The surface covered by this binder is a largely helical face of an Escherichia coli FCD domain-containing protein, where leucines, isoleucines and phenylalanines lie among polar and charged side chains. The binder has 67 residues and meets that face with two helices and the loop between them.

Target sequence: RGCNPAYSKSIHTWLRFGEIMRGSLSAEQLFELREMLETHSLQHFLNLPDHDPRWLQAKTMLERHRLLRDNIGNSFRMFSQLDRDFHSLLLSAADNIFFDQSLEIISVIFHFHYQWDESDLKQRNIIAVDEHMTILSALICRSDLDATLALRNHLNSAKQSMIRSINENTRYAH

Starting binder: MSYEELKEEAQEAFEELREFLKTNFDEDDPDFPEDDPNFEEKYEKLFELIKRYIKLLLEFFKQFFKQ

A model of the two together, with the target as the first chain:
């Protein structure tokens, strides 16, 4: 998908997405929301009792990231699924349906964002996988400070990546 | 708008958006429906719904975290 005519994304669809995002929803608003939700969830995750199964799920998630990192340049879909599962695990710690519902919609936005040209996406996905692994490692070690700093770095990195993608769309459309 | 009103409005916006997605997109492989004759209208409506939801969520969570 995206590498030949049978899998190519329509340039019209990508340009339309960019126009809508520039006019309707800013990266600033989206990441303001993500920061509130994910920072809160991270604190609850750190306070989970030792027997909570989500600790084992974090270790499994870290291994999934290691495996994907070796193969990340080959599959937009595999990264999109891993990204959704990572954030779902994190937000689950809030034990609040509004967090889960918010993620469902935020994931739709990022699905469209991740469909752009493979060359830019591969680089961004490698960075995101490494950022996720840093967060997961800090959580597993129960390091509140390291996990908090890793999450903030990830959110800022993801925000700048989205802004860059929107700006590239603008230059291409004009 | 009160906290309880924001909560109800956010839930309603979510349900409308979820229903729209189920009706108009393949949930398992949400590709852009470029061959759909209503493609442009669907994308405009989708992001109108997303915009409304995100704005309600921002207001809701700002109050949520003050509680």
């Amino acid at each position: 998908r995206g590498c030949n005519p049978a899998y190519s994304k329509s340039i019209h669809t990508w340009l339309r997405f960019g126009e809508i995002m520039r006019g309707s929803l800013s990266a600033e608003q989206l990441f303001e929301l993500r920061e509130m939700l994910e920072t809160h969830s991270l604190q609850h995750f750190l306070n989970l009792p030792d027997h909570d199964p989500r600790w084992l799920q974090a270790k499994t998630m870290l291994e999934r990231h290691r495996l994907l990192r070796d193969n990340i340049g080959n599959s937009f879909r595999m990264f999109s699924q891993l990204d959704r599962d990572f954030h779902s695990l994190l937000l689950s710690a809030a034990d609040n349906i509004f967090f889960d519902q918010s993620l469902e919609i935020i994931s739709v936005i990022f699905h469209f964002h991740y469909q752009w040209d493979e060359s830019d996406l591969k680089q961004r996905n490698i960075i995101a996988v490494d950022e996720h692994m840093t967060i997961l490692s800090a959580l597993i070690c129960r390091s509140d400070l390291d996990a908090t700093l890793a999450l903030r770095n990830h959110l800022n990195s993801a925000k700048q990546s989205m802004i860059r993608s929107i700006n590239e769309n603008t230059r291409y459309a004009h | 708008m009160s906290y309880e009103e924001l909560k109800e409005e956010a839930q309603e916006a979510f349900e409308e958006l979820r229903e729209f997605l189920k009706t108009n997109f393949d949930e398992d492989d949400p590709d852009f429906p470029e061959d759909d004759p209503n493609f442009e209208e669907k994308y405009e409506k989708l992001f109108e719904l997303i915009k409304r939801y995100i704005k309600l969520l921002l207001e809701f969570f700002k109050q949520f975290f003050k509680q």

All structures and binding changes here come from computational prediction, with no laboratory measurement. Each variant is made from the parent, meaning the best design so far, and compared with it.

Q: What happens with Gln11→Leu in the binder's first helix and Phe61→Ala in its second?

A: Binding is predicted to diminish sharply. Phe61 rests against target Leu33, Leu37, Phe98 and Phe99, whereas alanine touches only Met36. Leu11 gains contact with target Phe98. Stripping the ring from a hydrophobic cluster probably does the damage, though the two mutations are not separated.

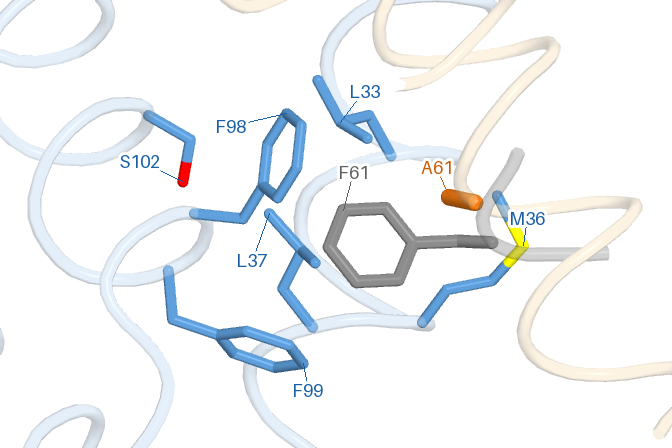
Phe61→Ala near target Leu33, Leu37, Phe98 and Phe99, with the old side chain gray, the new one orange and target residues blue. Here and below, any dashes link polar atoms that lie close in one sampled model; a bond that most other predictions lack is treated as absent in the text.

Q: How does Phe61→Tyr fare alone?

A: It is predicted to be harmless, without displacing the parent. Tyrosine keeps most of the hydrophobic contacts and hydrogen-bonds to target Ser102 and the backbone of Phe98 and Phe99. These bonds may merely repay the cost of burying a hydroxyl.

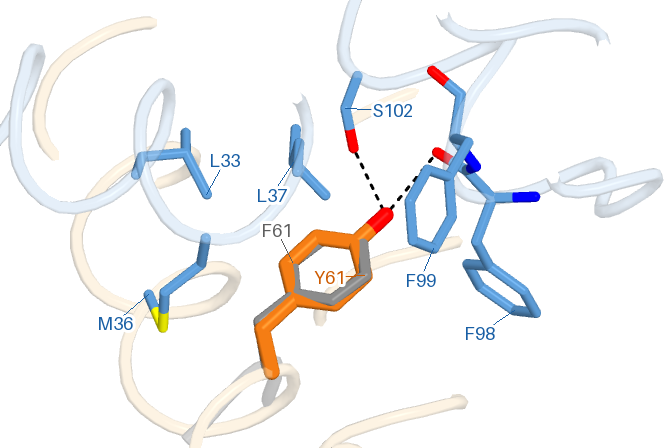
Phe61→Tyr among target Leu33, Met36, Leu37, Phe98, Phe99 and Ser102.

Q: What about Phe14→His in the first helix with Phe65→Ser near the end of the second?

A: The pair is predicted to be very harmful. His14 stays against target Gln101 and Ile105 and hydrogen-bonds to Glu104. Small, polar Ser65 gives up the ring's contacts with target Met36 and His40, making it the likelier cause.

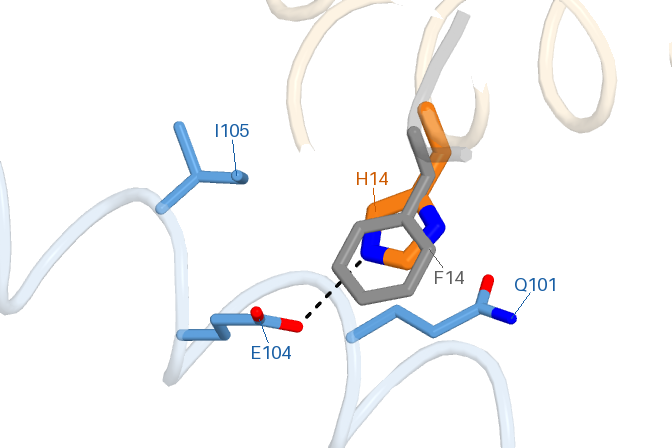
Phe14→His beside target Gln101, Glu104 and Ile105.

Q: What does Leu57→Arg do in the second helix?

A: It is predicted to boost binding, and this variant becomes the parent. Leucine touches target Leu33 and Ser102; arginine instead lies against Phe98 and hydrogen-bonds to Gln101. A long carbon stem with a polar tip seems to suit a spot where an aromatic ring adjoins an amide.

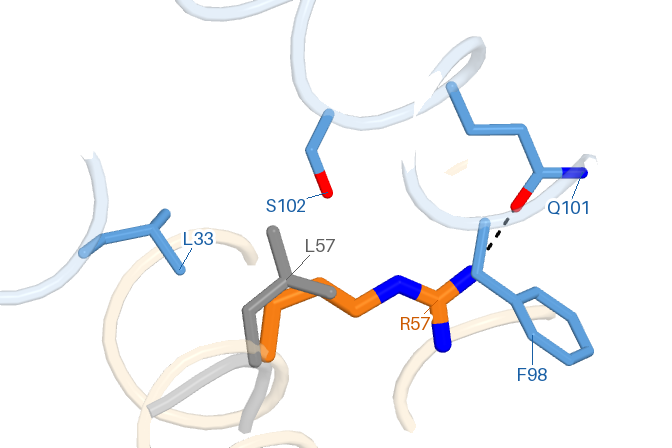
Leu57→Arg with target Leu33, Phe98, Gln101 and Ser102.

Q: How does the new parent respond to Gln11→Asn with Phe60→Pro, one in each helix?

A: Predicted binding diminishes greatly. In the parent, Gln11 hydrogen-bonds to target Gln101 and Phe60 leans on target Phe98. The variant cannot be placed reliably, so its contacts are unknown. Proline may distort the helix, and asparagine has less reach than glutamine.

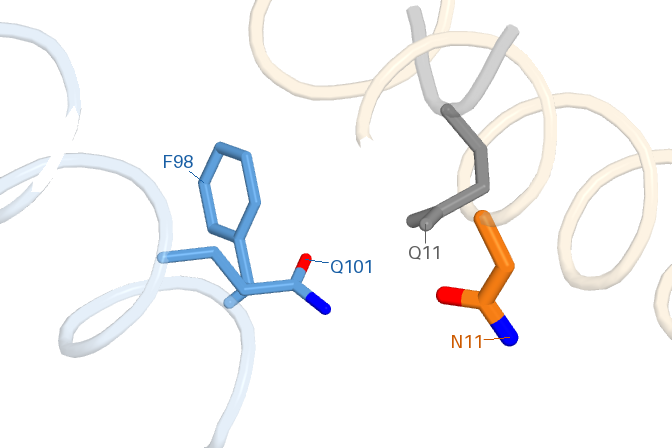
Gln11→Asn near target Phe98 and Gln101.

Q: What follows from Lys62→Arg in the second helix?

A: Binding is predicted to hold steady, and the parent stays. Either side chain forms a salt bridge with target Glu32, so the retained charge may matter more than the contact with target Met36 that arginine gives up.

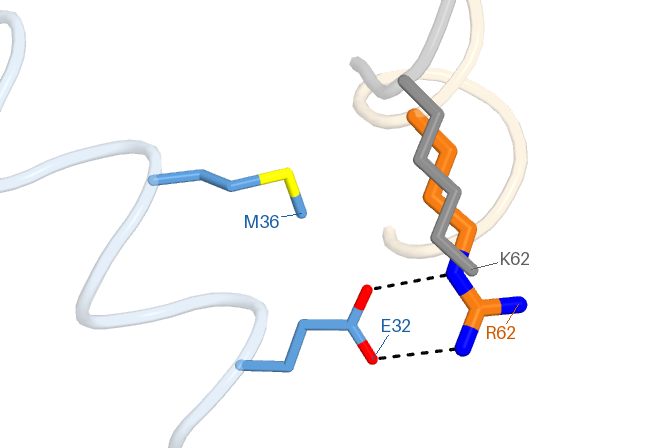
Lys62→Arg beside target Glu32 and Met36.

Q: What if two neighbors change together, Arg57→Phe and Leu58→Val?

A: This is predicted to be severely harmful. Phe57 only grazes the target and cannot keep arginine's hydrogen bond to Gln101. Val58 retains target Leu33 but loses leucine's contacts with Gln29 and Glu32. Either loss could contribute.

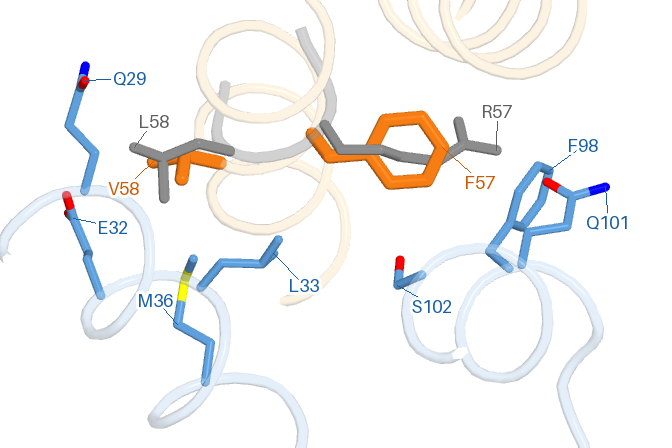
Arg57→Phe and Leu58→Val with target Gln29, Glu32, Leu33, Phe98 and Gln101.

Q: In the binder's loop, what is the effect of Pro30→Tyr?

A: Little change in binding is predicted, and proline stays. Where proline just brushes target His111, tyrosine lies against Val108, His111 and Phe112. The contacts do not explain why this larger footprint brings no gain.

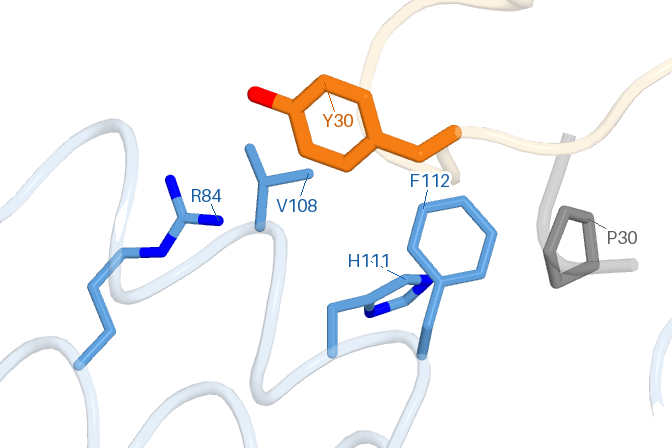
Pro30→Tyr near target Val108, His111 and Phe112, with the old binder laid onto the new pose.

Q: And Ile50→Pro, within the second helix?

A: The mutation is predicted to diminish binding. Both residues touch target Ile105 and Ile109, but farther along, binder Phe65 loses target Phe99. Proline lacks the backbone NH that helices use for hydrogen bonding, so a disturbed helix is a plausible cause.

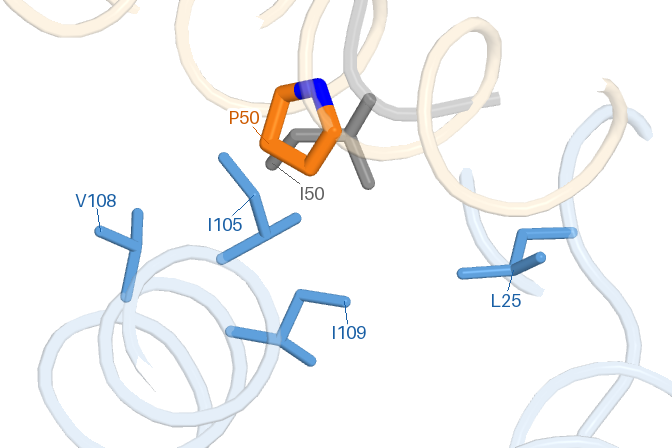
Ile50→Pro among target Leu25, Ile105, Val108 and Ile109.

Q: What comes of pairing Phe32→Met in the loop with Arg57→Lys?

A: The combination is predicted to be harmful. Binder Phe32 touches target Thr13, Phe112 and Gln115, while methionine finds no lasting partner. Lys57 keeps the charge but only skims target Phe98 and loses the hydrogen bond to Gln101. Charge alone may be insufficient there, although the loop mutation clouds that reading.

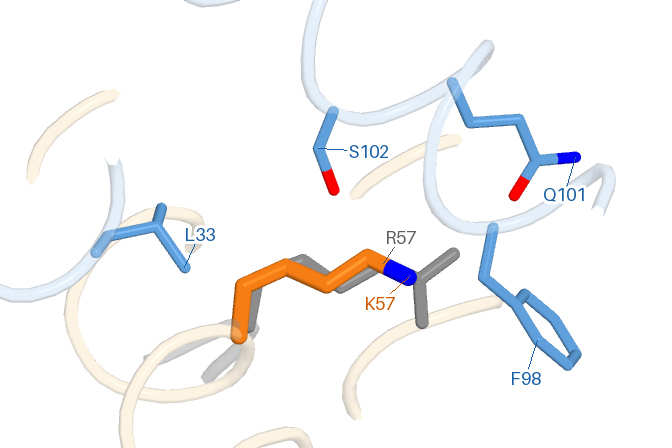
Arg57→Lys with target Leu33, Phe98, Gln101 and Ser102.

Q: How does Phe14→His fare alongside Leu58→Arg?

A: Together they are predicted to be harmless, though neither is kept. His14 preserves the ring's contacts with target Gln101, Glu104 and Ile105 and adds a hydrogen bond to Glu104. Arg58 trades contact with target Leu33 for a salt bridge to Glu32. Histidine's apparent tolerance here casts further suspicion on the earlier Phe65→Ser.

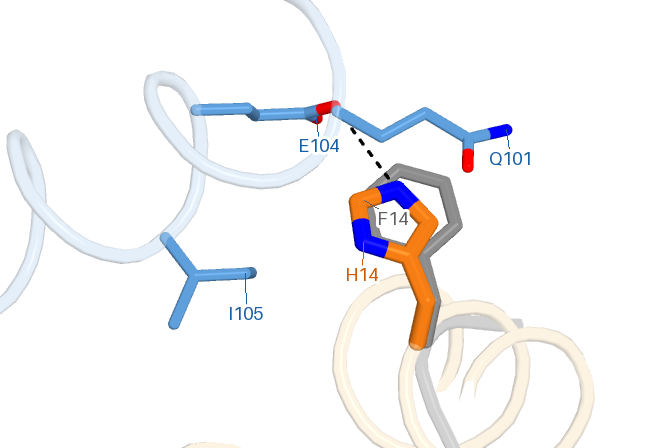
Phe14→His facing target Gln101, Glu104 and Ile105.

Q: What is the outcome of Phe14→Met with Phe65→Val?

A: A large drop in binding is predicted. The parent's rings meet separate target patches: Gln101, Glu104 and Ile105 for position 14, and Met36, His40 and Phe99 for position 65. Removing both may loosen two anchors at once, but the variant's placement is too uncertain to tell.

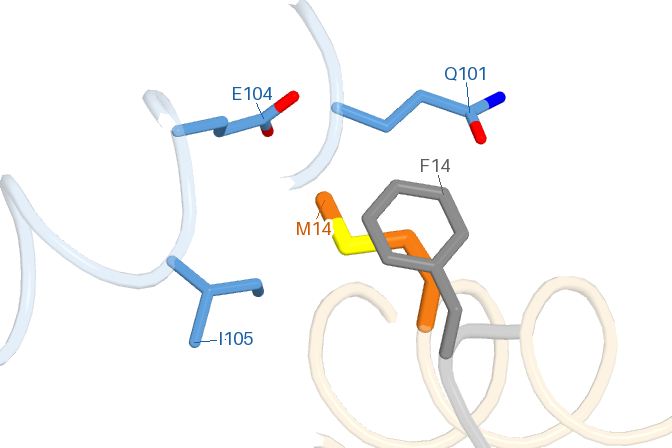
Phe14→Met near target Gln101, Glu104 and Ile105.

Q: What about Phe47→Val with Lys62→Arg, both in the second helix?

A: Predicted binding is essentially unchanged, so the parent remains. Val47 still reaches target Phe17 and Ile20, and Arg62 maintains the salt bridge to target Glu32. A smaller hydrophobic side chain appears adequate at position 47.

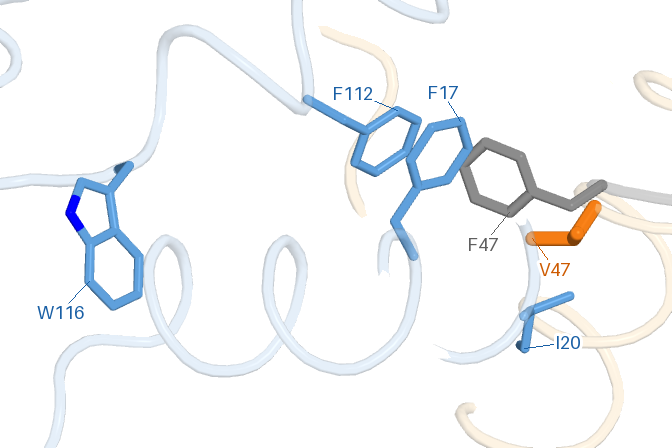
Phe47→Val with target Phe17, Ile20, Phe112 and Trp116.

Q: What results from Phe14→Tyr together with Pro30→Gln?

A: The pair is predicted to be helpful, and both mutations pass into the new parent. Tyr14 keeps the ring against target Gln101, Glu104 and Ile105 while adding a hydrogen bond to Glu104. Gln30, like proline, hardly meets target His111, but neighboring binder Asp29 gains a backbone hydrogen bond with target Arg77, and Asp31 settles against target Phe112. The benefit could come from the hydroxyl, the adjusted loop or both.

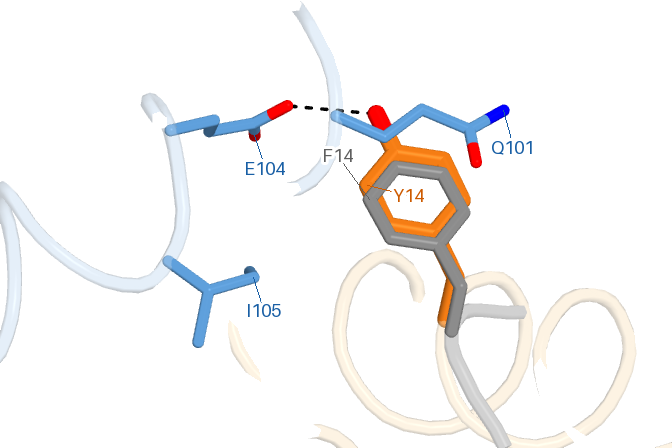
Phe14→Tyr beside target Gln101, Glu104 and Ile105.

Q: How does this parent respond to Arg57→Gln with Phe65→Met?

A: Binding is predicted to diminish steeply. Gln57 exchanges target Phe98 and Gln101 for contact with Leu33 and a hydrogen bond to Ser102, and binder Gln11 also loses its bond to Gln101. Met65 still touches target Met36 and His40. The contacts point toward position 57, but the missing ring at 65 may matter too.

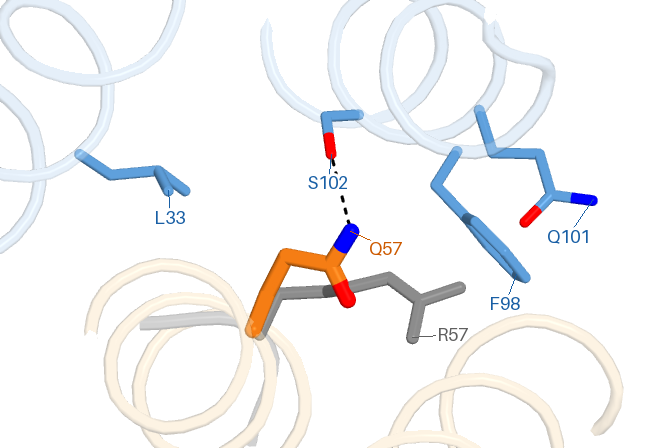
Arg57→Gln with target Leu33, Phe98, Gln101 and Ser102.

Q: What does Phe64→Leu do, late in the second helix?

A: It is predicted to be harmless and is not adopted. Phenylalanine touches target Phe99, whereas leucine makes no consistent contact, suggesting that this interaction contributes little.

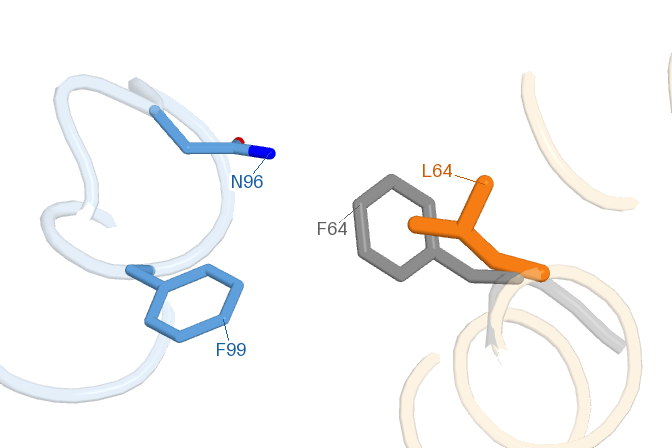
Phe64→Leu near target Asn96 and Phe99.

The best design carries Phe14→Tyr, Pro30→Gln and Leu57→Arg, and is predicted to bind far better than the start, through a confidently modelled interface.

Final binder: MSYEELKEEAQEAYEELREFLKTNFDEDDQDFPEDDPNFEEKYEKLFELIKRYIKLRLEFFKQFFKQ

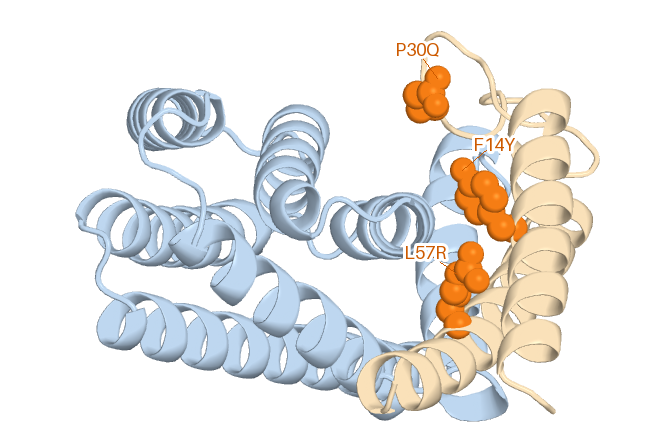
The final complex, with the target pale blue, the binder pale orange and the side chains that differ from the start as orange spheres.

Against this target, the predictions favor aromatic anchors supported by polar contacts. The clearest preference is arginine at binder position 57, spanning target Phe98 and Gln101. Position 61 takes phenylalanine or tyrosine against target Leu33, Leu37 and Phe99, and position 62 takes lysine or arginine opposite target Glu32. On the weaker evidence of paired mutations, they favor phenylalanine at 65 against target Met36 and His40, and a ring at 14 beside target Glu104, best as tyrosine accompanied by binder Gln30. Positions 47 and 64 tolerate smaller hydrophobic residues. The predictions argue against proline within the second helix, small side chains at 61 or 65, and giving up Arg57.